# Designing a nanobody against a STAS domain protein

The target is a STAS domain-containing protein from Planctomycetaceae.

Target sequence: MYSCNKQGAISIIEGTDALALDYLEEIGGLFDECLNSGQPKIVFSFKNTPLVDSAGLEWLLDALEKCLISGGNLKLAAPNPLCEDILRITGFLSRFEVYPDTLSAVGSYTR

Starting nanobody, numbered sequentially along the chain: DVQLQASGGGSVQAGGSLRLSCVASQNIFVFGTLGWYRQVPGSQRERVALIDGDRTKYAGSVEGRFTISRDNAKNSIYLQMNNLKPEDSAVYYCRAFNGIIYWGQGTQVTVSS

Structure prediction before any mutation:
């Protein structure tokens, strides 16, 4: 299950399910609502996300491109050790801004 | 380094069928996801079908009509398109992902009413 919360102009997408094939339609719907409402500054929080699969990683790249085209960004927050290892092995740590917690990721937009 | 060559497009009347093929220059069994996308002029590319291992997902507008498949021995990905509609007219692109996204060249599909 995923939800989107807002802090000012910044949207935070988070949930308790894997960032994985079966959940991408739900996650993508929330994401598209943020973009369609003119909020391209987004944080994806891994705080309670247990893992990410290949489809989830692919989705992150597509989502980042959409945010960048709209003048925003997609920042990642709070990956657990498994998710962080996956991000590191796949080279995603050099492609995304990744923060240890959600507040740090949100705060990075106001600097 | 991975080259993808899409083919099989063409013109067909509504209700007809086409099969798109995409041949990779290297083994496709190393990719985590494989997919087909389409683009109408003036719009962004949209995902039509995705295969992740043995699992598949389809855009709602094509579900039940389109089938993605792969043949690792031929380094090929296919899209079988049945019951085609004029709104399916687009340039179709294959895509592969192994941590890096690789796009194929497009193949035009035109469906007349």
């Amino acid at each position: 299950m995923y939800s989107c919360n807002k802090q000012g102009a910044i949207s935070i997408i988070e949930g308790t399910d894997a960032l994985a094939l079966d959940y991408l339609e739900e996650i993508g719907g929330l994401f598209d609502e943020c973009l369609n409402s003119g909020q391209p500054k987004i944080v994806f929080s891994f705080k309670n996300t247990p893992l990410v699969d290949s489809a989830g990683l692919e989705w992150l790249l597509d989502a980042l491109e959409k945010c960048l085209i709209s003048g925003g960004n997609l920042k990642l927050a709070a990956p657990n050790p498994l998710c962080e290892d996956i991000l590191r092995i796949t080279g995603f740590l050099s492609r995304f801004e990744v923060y240890p917690d959600t507040l740090s990721a949100v705060g990075s937009y106001t600097r | 380094d991975v080259q993808l060559q899409a083919s099989g497009g063409g013109s067909v009347q509504a209700g007809g069928s086409l099969r798109l093929s995409c041949v990779a220059s290297q083994n496709i069994f190393v990719f985590g996801t494989l997919g087909w996308y389409r683009q109408v002029p003036g719009s962004q590319r949209e995902r039509v079908a995705l295969i992740d291992g043995d699992r598949t997902k389809y855009a709602g507008s094509v579900e039940g009509r389109f089938t993605i498949s792969r043949d690792n021995a031929k380094n090929s990905i296919y899209l079988q398109m049945n019951n085609l509609k004029p709104e399916d007219s687009a340039v179709y692109y294959c895509r592969a992902f192994n941590g890096i996204i690789y796009w194929g060249q497009g193949t035009q599909v035109t469906v007349s009413s």

All structures and outcomes here are computed predictions, and none has been confirmed by experiment.

## CDR3 and its neighbors

Problem: Binder F97, in CDR3, rests against target S54, L57, E58, L61 and F92. What does F97Y do?

Solution: It is predicted to diminish binding sharply, and the nanobody can no longer be placed reliably. The added hydroxyl probably suits this largely hydrophobic patch poorly.

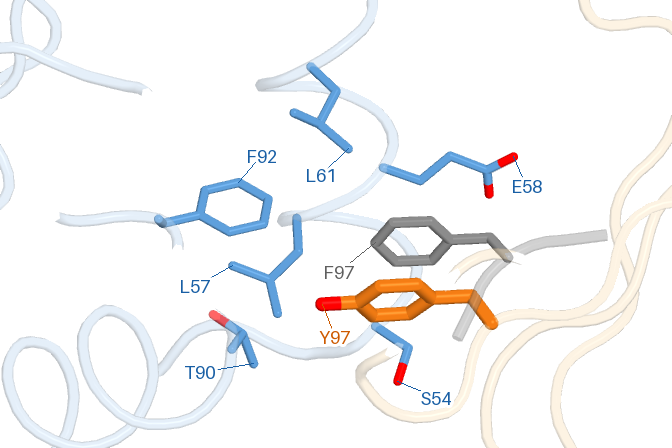
F97Y beside target L57, E58, L61 and F92, with the old side chain gray, the new one orange and target residues blue. These views use one predicted model apiece and draw its polar contacts as dashes; a bond that most other predictions lack is treated as absent in the text.

Problem: Binder G99 makes a backbone hydrogen bond to target R95. How does G99F fare?

Solution: It scores far below the start, with no dependable binding mode. Replacing flexible glycine with a large ring may demand an adjustment that this version of the interface cannot make.

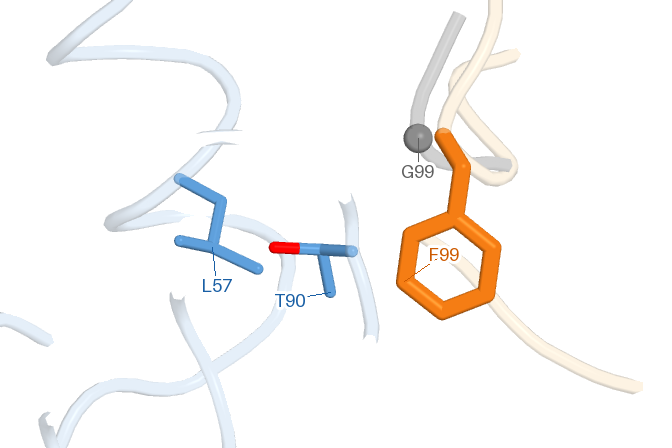
G99F with target L57 and T90.

Problem: Binder L50 grazes target L21, A55 and E58, while binder R95 forms salt bridges with target E58 and D62. What follows from L50F plus R95K?

Solution: The mutant comes out behind in the prediction, its placement uncertain. Lysine keeps the charge but may reach the acids less well, or the new ring may crowd the interface.

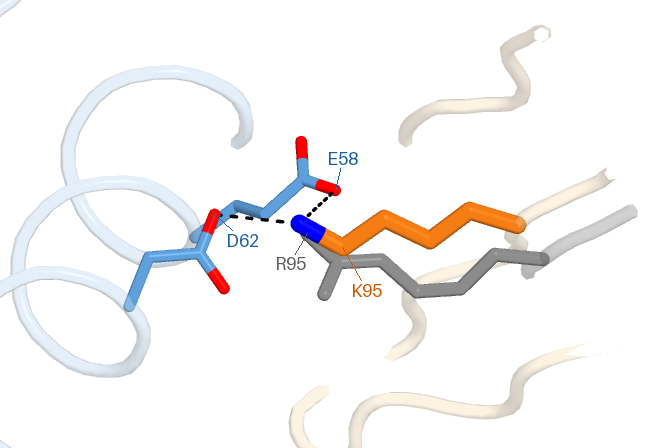
R95K with target E58 and D62.

Problem: Binder I101 lies against target L61. What happens with I101M?

Solution: The mutant is much less likely to bind, by the model, and finds no settled position. Flexible methionine may replace a branched side chain poorly, though the contacts do not explain so large a loss.

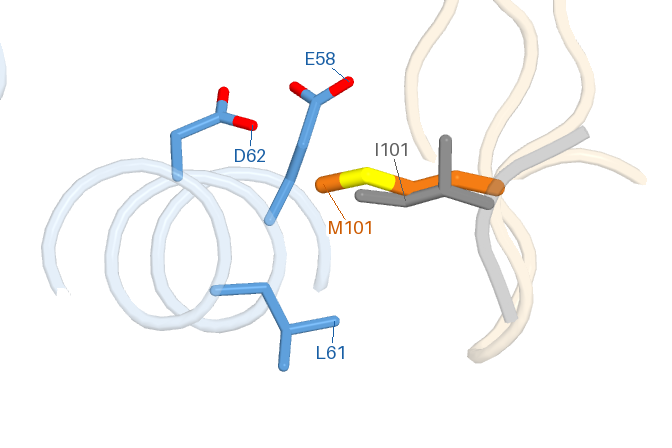
I101M with target E58, L61 and D62.

Problem: Binder K57 leans on target L21, as binder I101 does on target L61. How do K57N and I101W perform together?

Solution: They score far below the start and yield no trustworthy complex. Asparagine may be too short to cover the leucine, or tryptophan too bulky for its site.

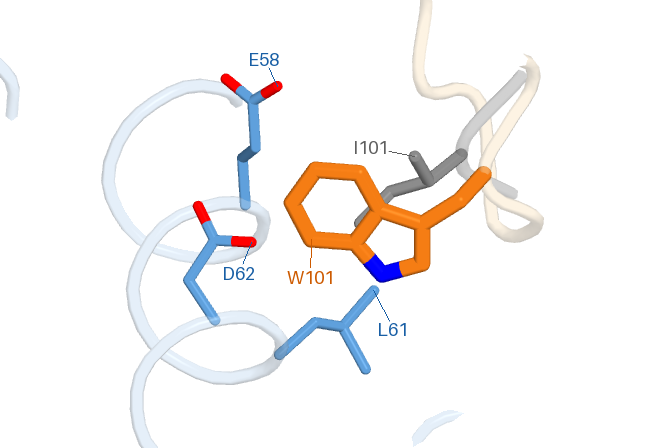
I101W overlaid on the earlier design's pose, with target E58, L61 and D62.

Problem: Binder G32 brushes target S54, and binder F97 and I101 cover the patch around target L61. What do G32D, F97K and I101R do?

Solution: They are predicted to diminish binding greatly, leaving the placement unresolved. Putting lysine's charge among hydrophobic residues is a plausible cause, but no substitution is isolated.

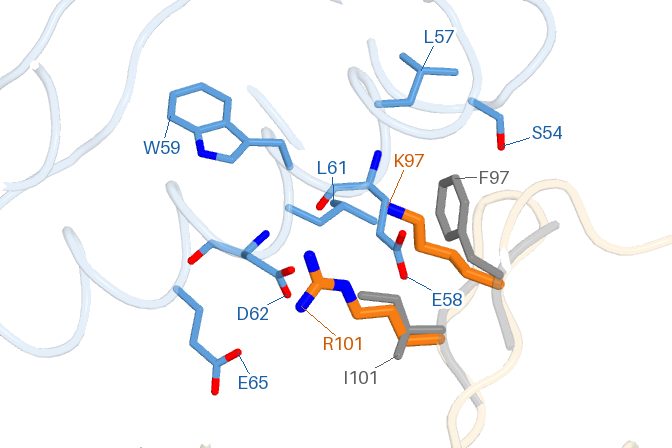
F97K and I101R overlaid on the earlier design's pose, with target residues including L57, E58, L61 and D62.

Problem: Binder G32 sits by target S54, binder F97 on the hydrophobic patch and binder G99 by target R95. Where does G32D with F97Y and G99S land?

Solution: It scores below the start, which remains the best design so far. No clear binding mode emerges, and tyrosine is a suspect given its result alone.

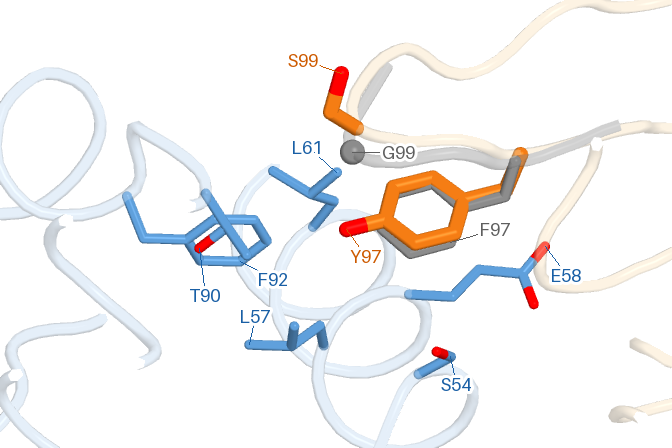
F97Y and G99S with target L57, E58, L61, T90 and F92.

## Across the three binding loops

Problem: Binder D52, in CDR2, sits near the like charge of target D53, and binder G99 bonds through its backbone to target R95. What comes of D52L with G99F?

Solution: The pair is predicted to boost binding and becomes the best design so far. Binder L52 meets target L21, while binder F99 covers target L57 and T90 and keeps the backbone bond. Since G99F alone does badly, D52L makes the difference here, probably by removing charge repulsion. What the ring itself adds is not isolated.

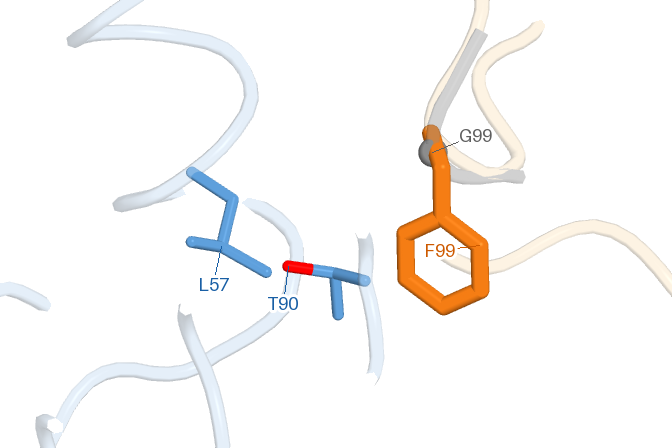
G99F with target L57 and T90.

Problem: Binder V30, in CDR1, has no consistent contact with the target. Does V30S matter?

Solution: The mutant comes out far behind in the prediction. Serine makes no lasting contact either, so the contacts offer no explanation. Valine may support the loop's shape.

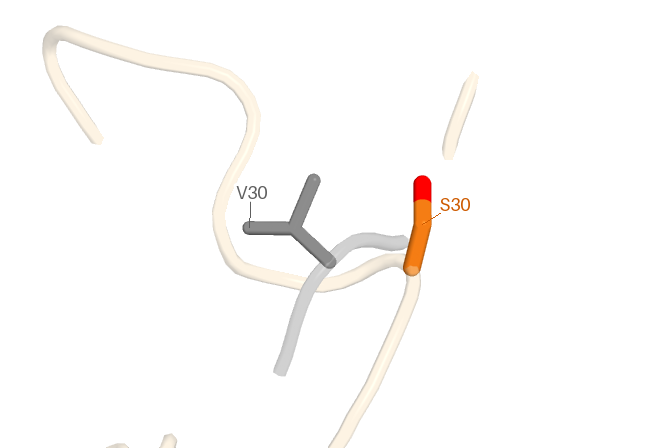
V30S, with no target residue close enough to draw.

Problem: Binder R95 pairs with target E58 and D62, and binder F99 rests on target L57 and T90. What is the effect of R95Y with F99L?

Solution: The mutant scores far below the best design so far and cannot be positioned with confidence. Lost salt bridges are a likely cause, although removing the ring at position 99 may contribute.

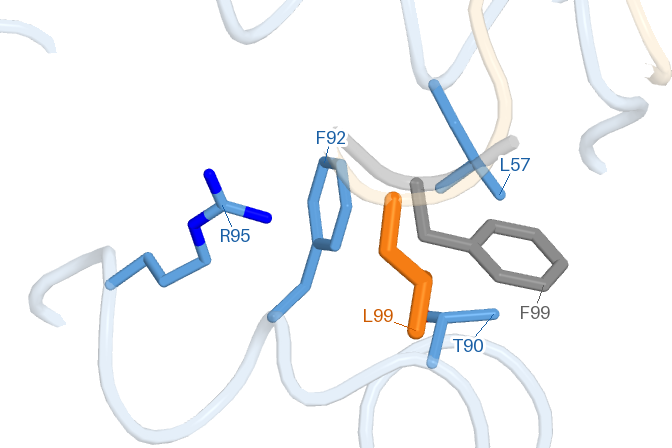
F99L overlaid on the earlier design's pose, with target L57, T90, F92 and R95.

## CDR2 and nearby contacts

Problem: Binder Y58 only skims target E25. How does Y58S fare?

Solution: It comes out ahead in the prediction and is carried forward. Serine's own contact stays marginal, but binder G60 gains a backbone hydrogen bond to target E25, while binder L52 leaves target L21. The smaller side chain may let this stretch settle differently.

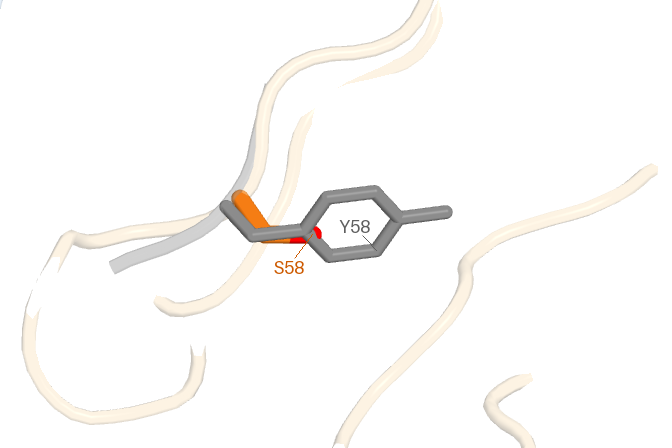
Y58S, with no target residue near enough to show.

Problem: Binder L52 now nestles against target D53, S54 and A55. What does L52H do?

Solution: It is predicted to diminish binding steeply, with no reliable complex. A rigid, polar ring probably fits this close approach less well than leucine.

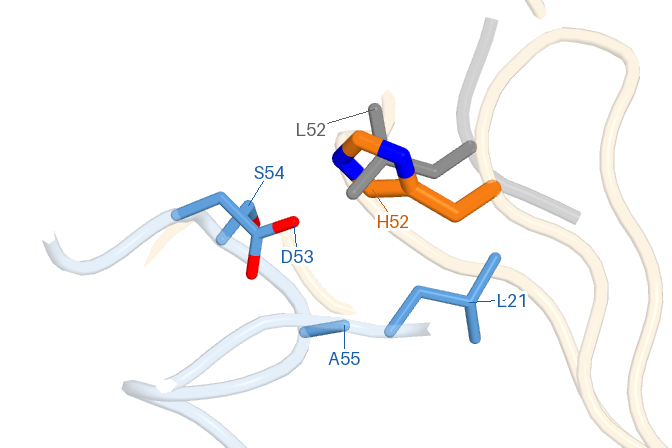
L52H with target L21, D53, S54 and A55.

Problem: Against those same target residues, what happens when L52D restores the binder's original aspartate?

Solution: The mutant is far less likely to bind, by the model, so leucine stays. Its placement is uncertain, but the result supports the inference that an acid here is repelled by target D53.

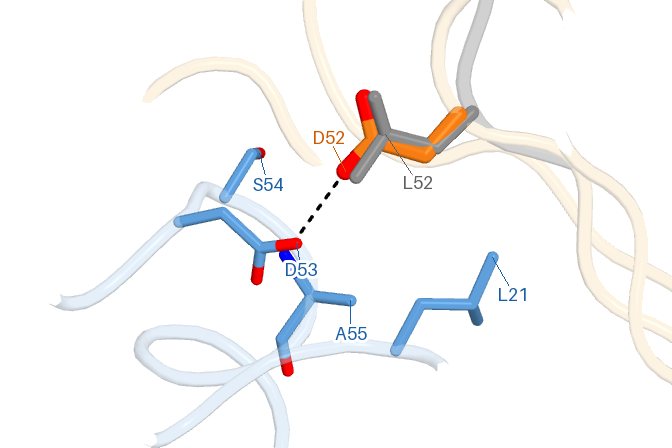
L52D with target L21, D53, S54 and A55.

## The target helix from S54 to D62

Problem: Binder T33 hydrogen-bonds to target S54 and the A55 backbone and touches target E58, while binder S58 grazes target E25. How do T33I and S58N perform?

Solution: They score far below the best design so far, without a defined binding mode. Isoleucine lacks threonine's hydroxyl, which may explain the loss, though S58N could share the blame.

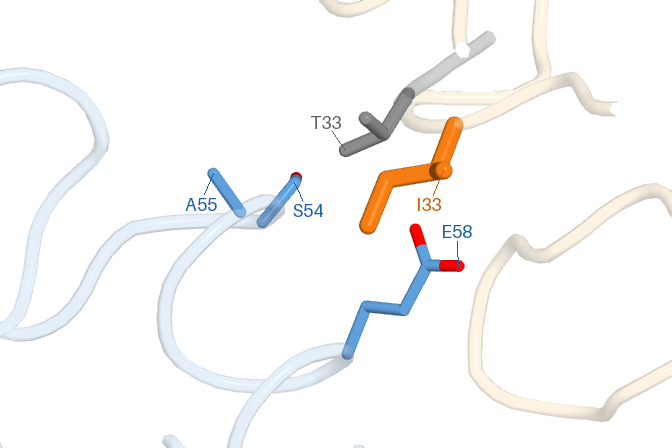
T33I with target S54, A55 and E58.

Problem: Binder R95 still bridges target E58 and D62. What does R95Y do alone?

Solution: It falls far behind in the prediction, and no convincing complex forms. Neutral, bulky tyrosine probably deprives the acids of a positive partner, with nothing added to replace it.

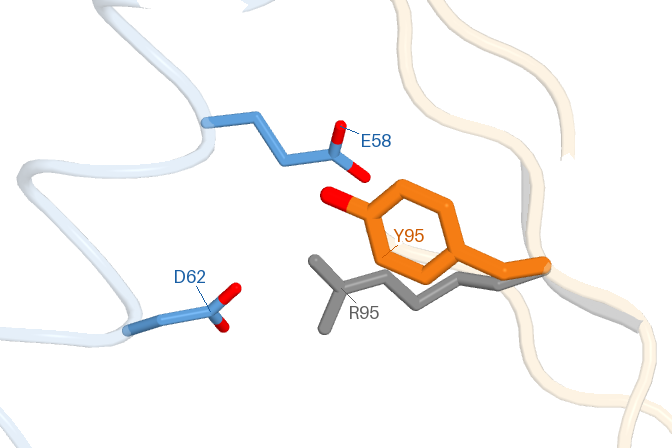
R95Y overlaid on the earlier design's pose, with target E58 and D62.

Problem: Binder G32 scarcely reaches target S54. What happens with G32D by itself?

Solution: It is predicted to boost binding and is kept. Binder D32 now presses on target S54. Binder T33 trades its hydrogen bonds to target S54 and A55 for one to E58, which binder Y37 also bonds. A side chain here may fill a gap and adjust the fit. The earlier mutants containing G32D probably suffer from their other substitutions or their different background.

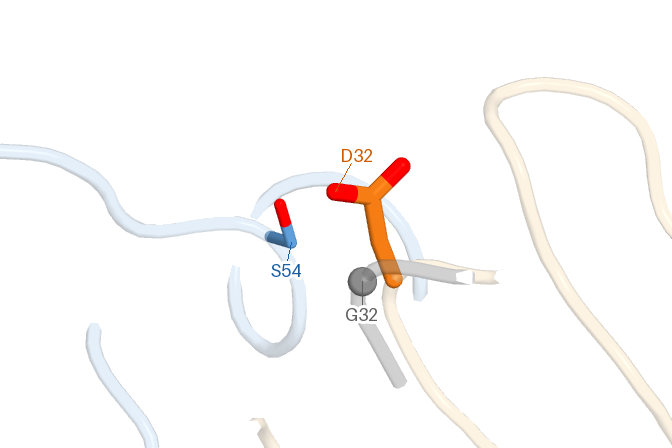
G32D with target S54.

Problem: Binder D32 touches target S54, binder R95 pairs with target E58 and D62, and binder I101 contacts target L61. What do D32Q, R95S and I101K do together?

Solution: The mutant scores above the best design so far, and all three are kept. Binder Q32 hydrogen-bonds to target S54. Binder S95 hardly reaches target E58, but binder K101 takes over the salt bridges to target E58 and D62. In the binder's framework, Y37 gains a hydrogen bond to target D62 and Q44 to the backbone of target K66, while binder F99 loses contact with target F92. The positive charge seems able to move between positions, though no single substitution can be credited.

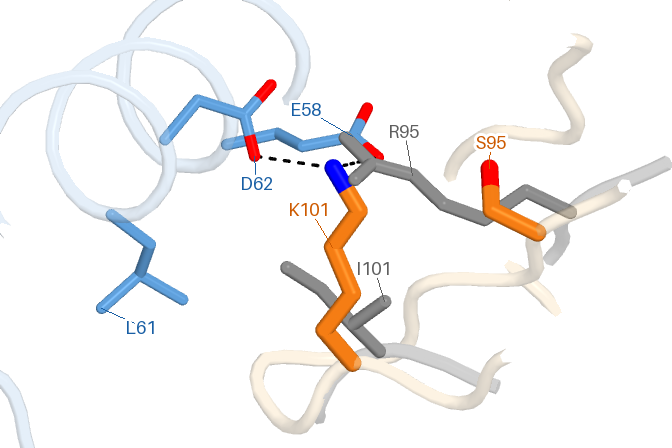
I101K and R95S with target E58, L61 and D62.

## The whole interface

This last mutant is the best overall and is far more likely than the start to bind, by the model. It carries G32Q, D52L, Y58S, R95S, G99F and I101K, and its interface is predicted with confidence.

Final sequence: DVQLQASGGGSVQAGGSLRLSCVASQNIFVFQTLGWYRQVPGSQRERVALILGDRTKSAGSVEGRFTISRDNAKNSIYLQMNNLKPEDSAVYYCSAFNFIKYWGQGTQVTVSS

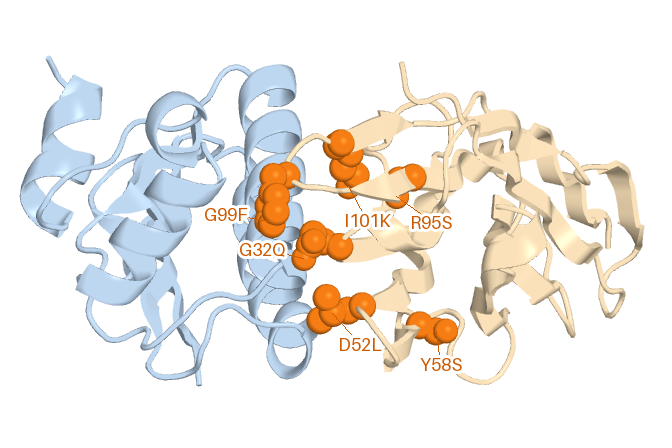
The final complex, with the target pale blue, the binder pale orange and side chains that differ from the start as orange spheres.

The predictions favor hydrophobic cover for target L57, L61, T90 and F92, supplied by binder F97 and F99, although F99 succeeds only alongside L52. They also favor positive charge facing target E58 and D62, from binder R95 or from K101 paired with S95. Binder R47 adds a salt bridge to target E58.

Around these, the modelled interface uses hydrogen-bonding side chains at binder positions 32, 33, 37 and 44. Binder L52, R55 and K57 surround target L21, with the two basic residues pairing with target D22, and serine is preferred to tyrosine at binder position 58.

On the binder, the predictions argue against aspartate or histidine at 52, a hydroxyl on the ring at 97, serine in place of V30, and removing the charge at 95 without supplying another nearby.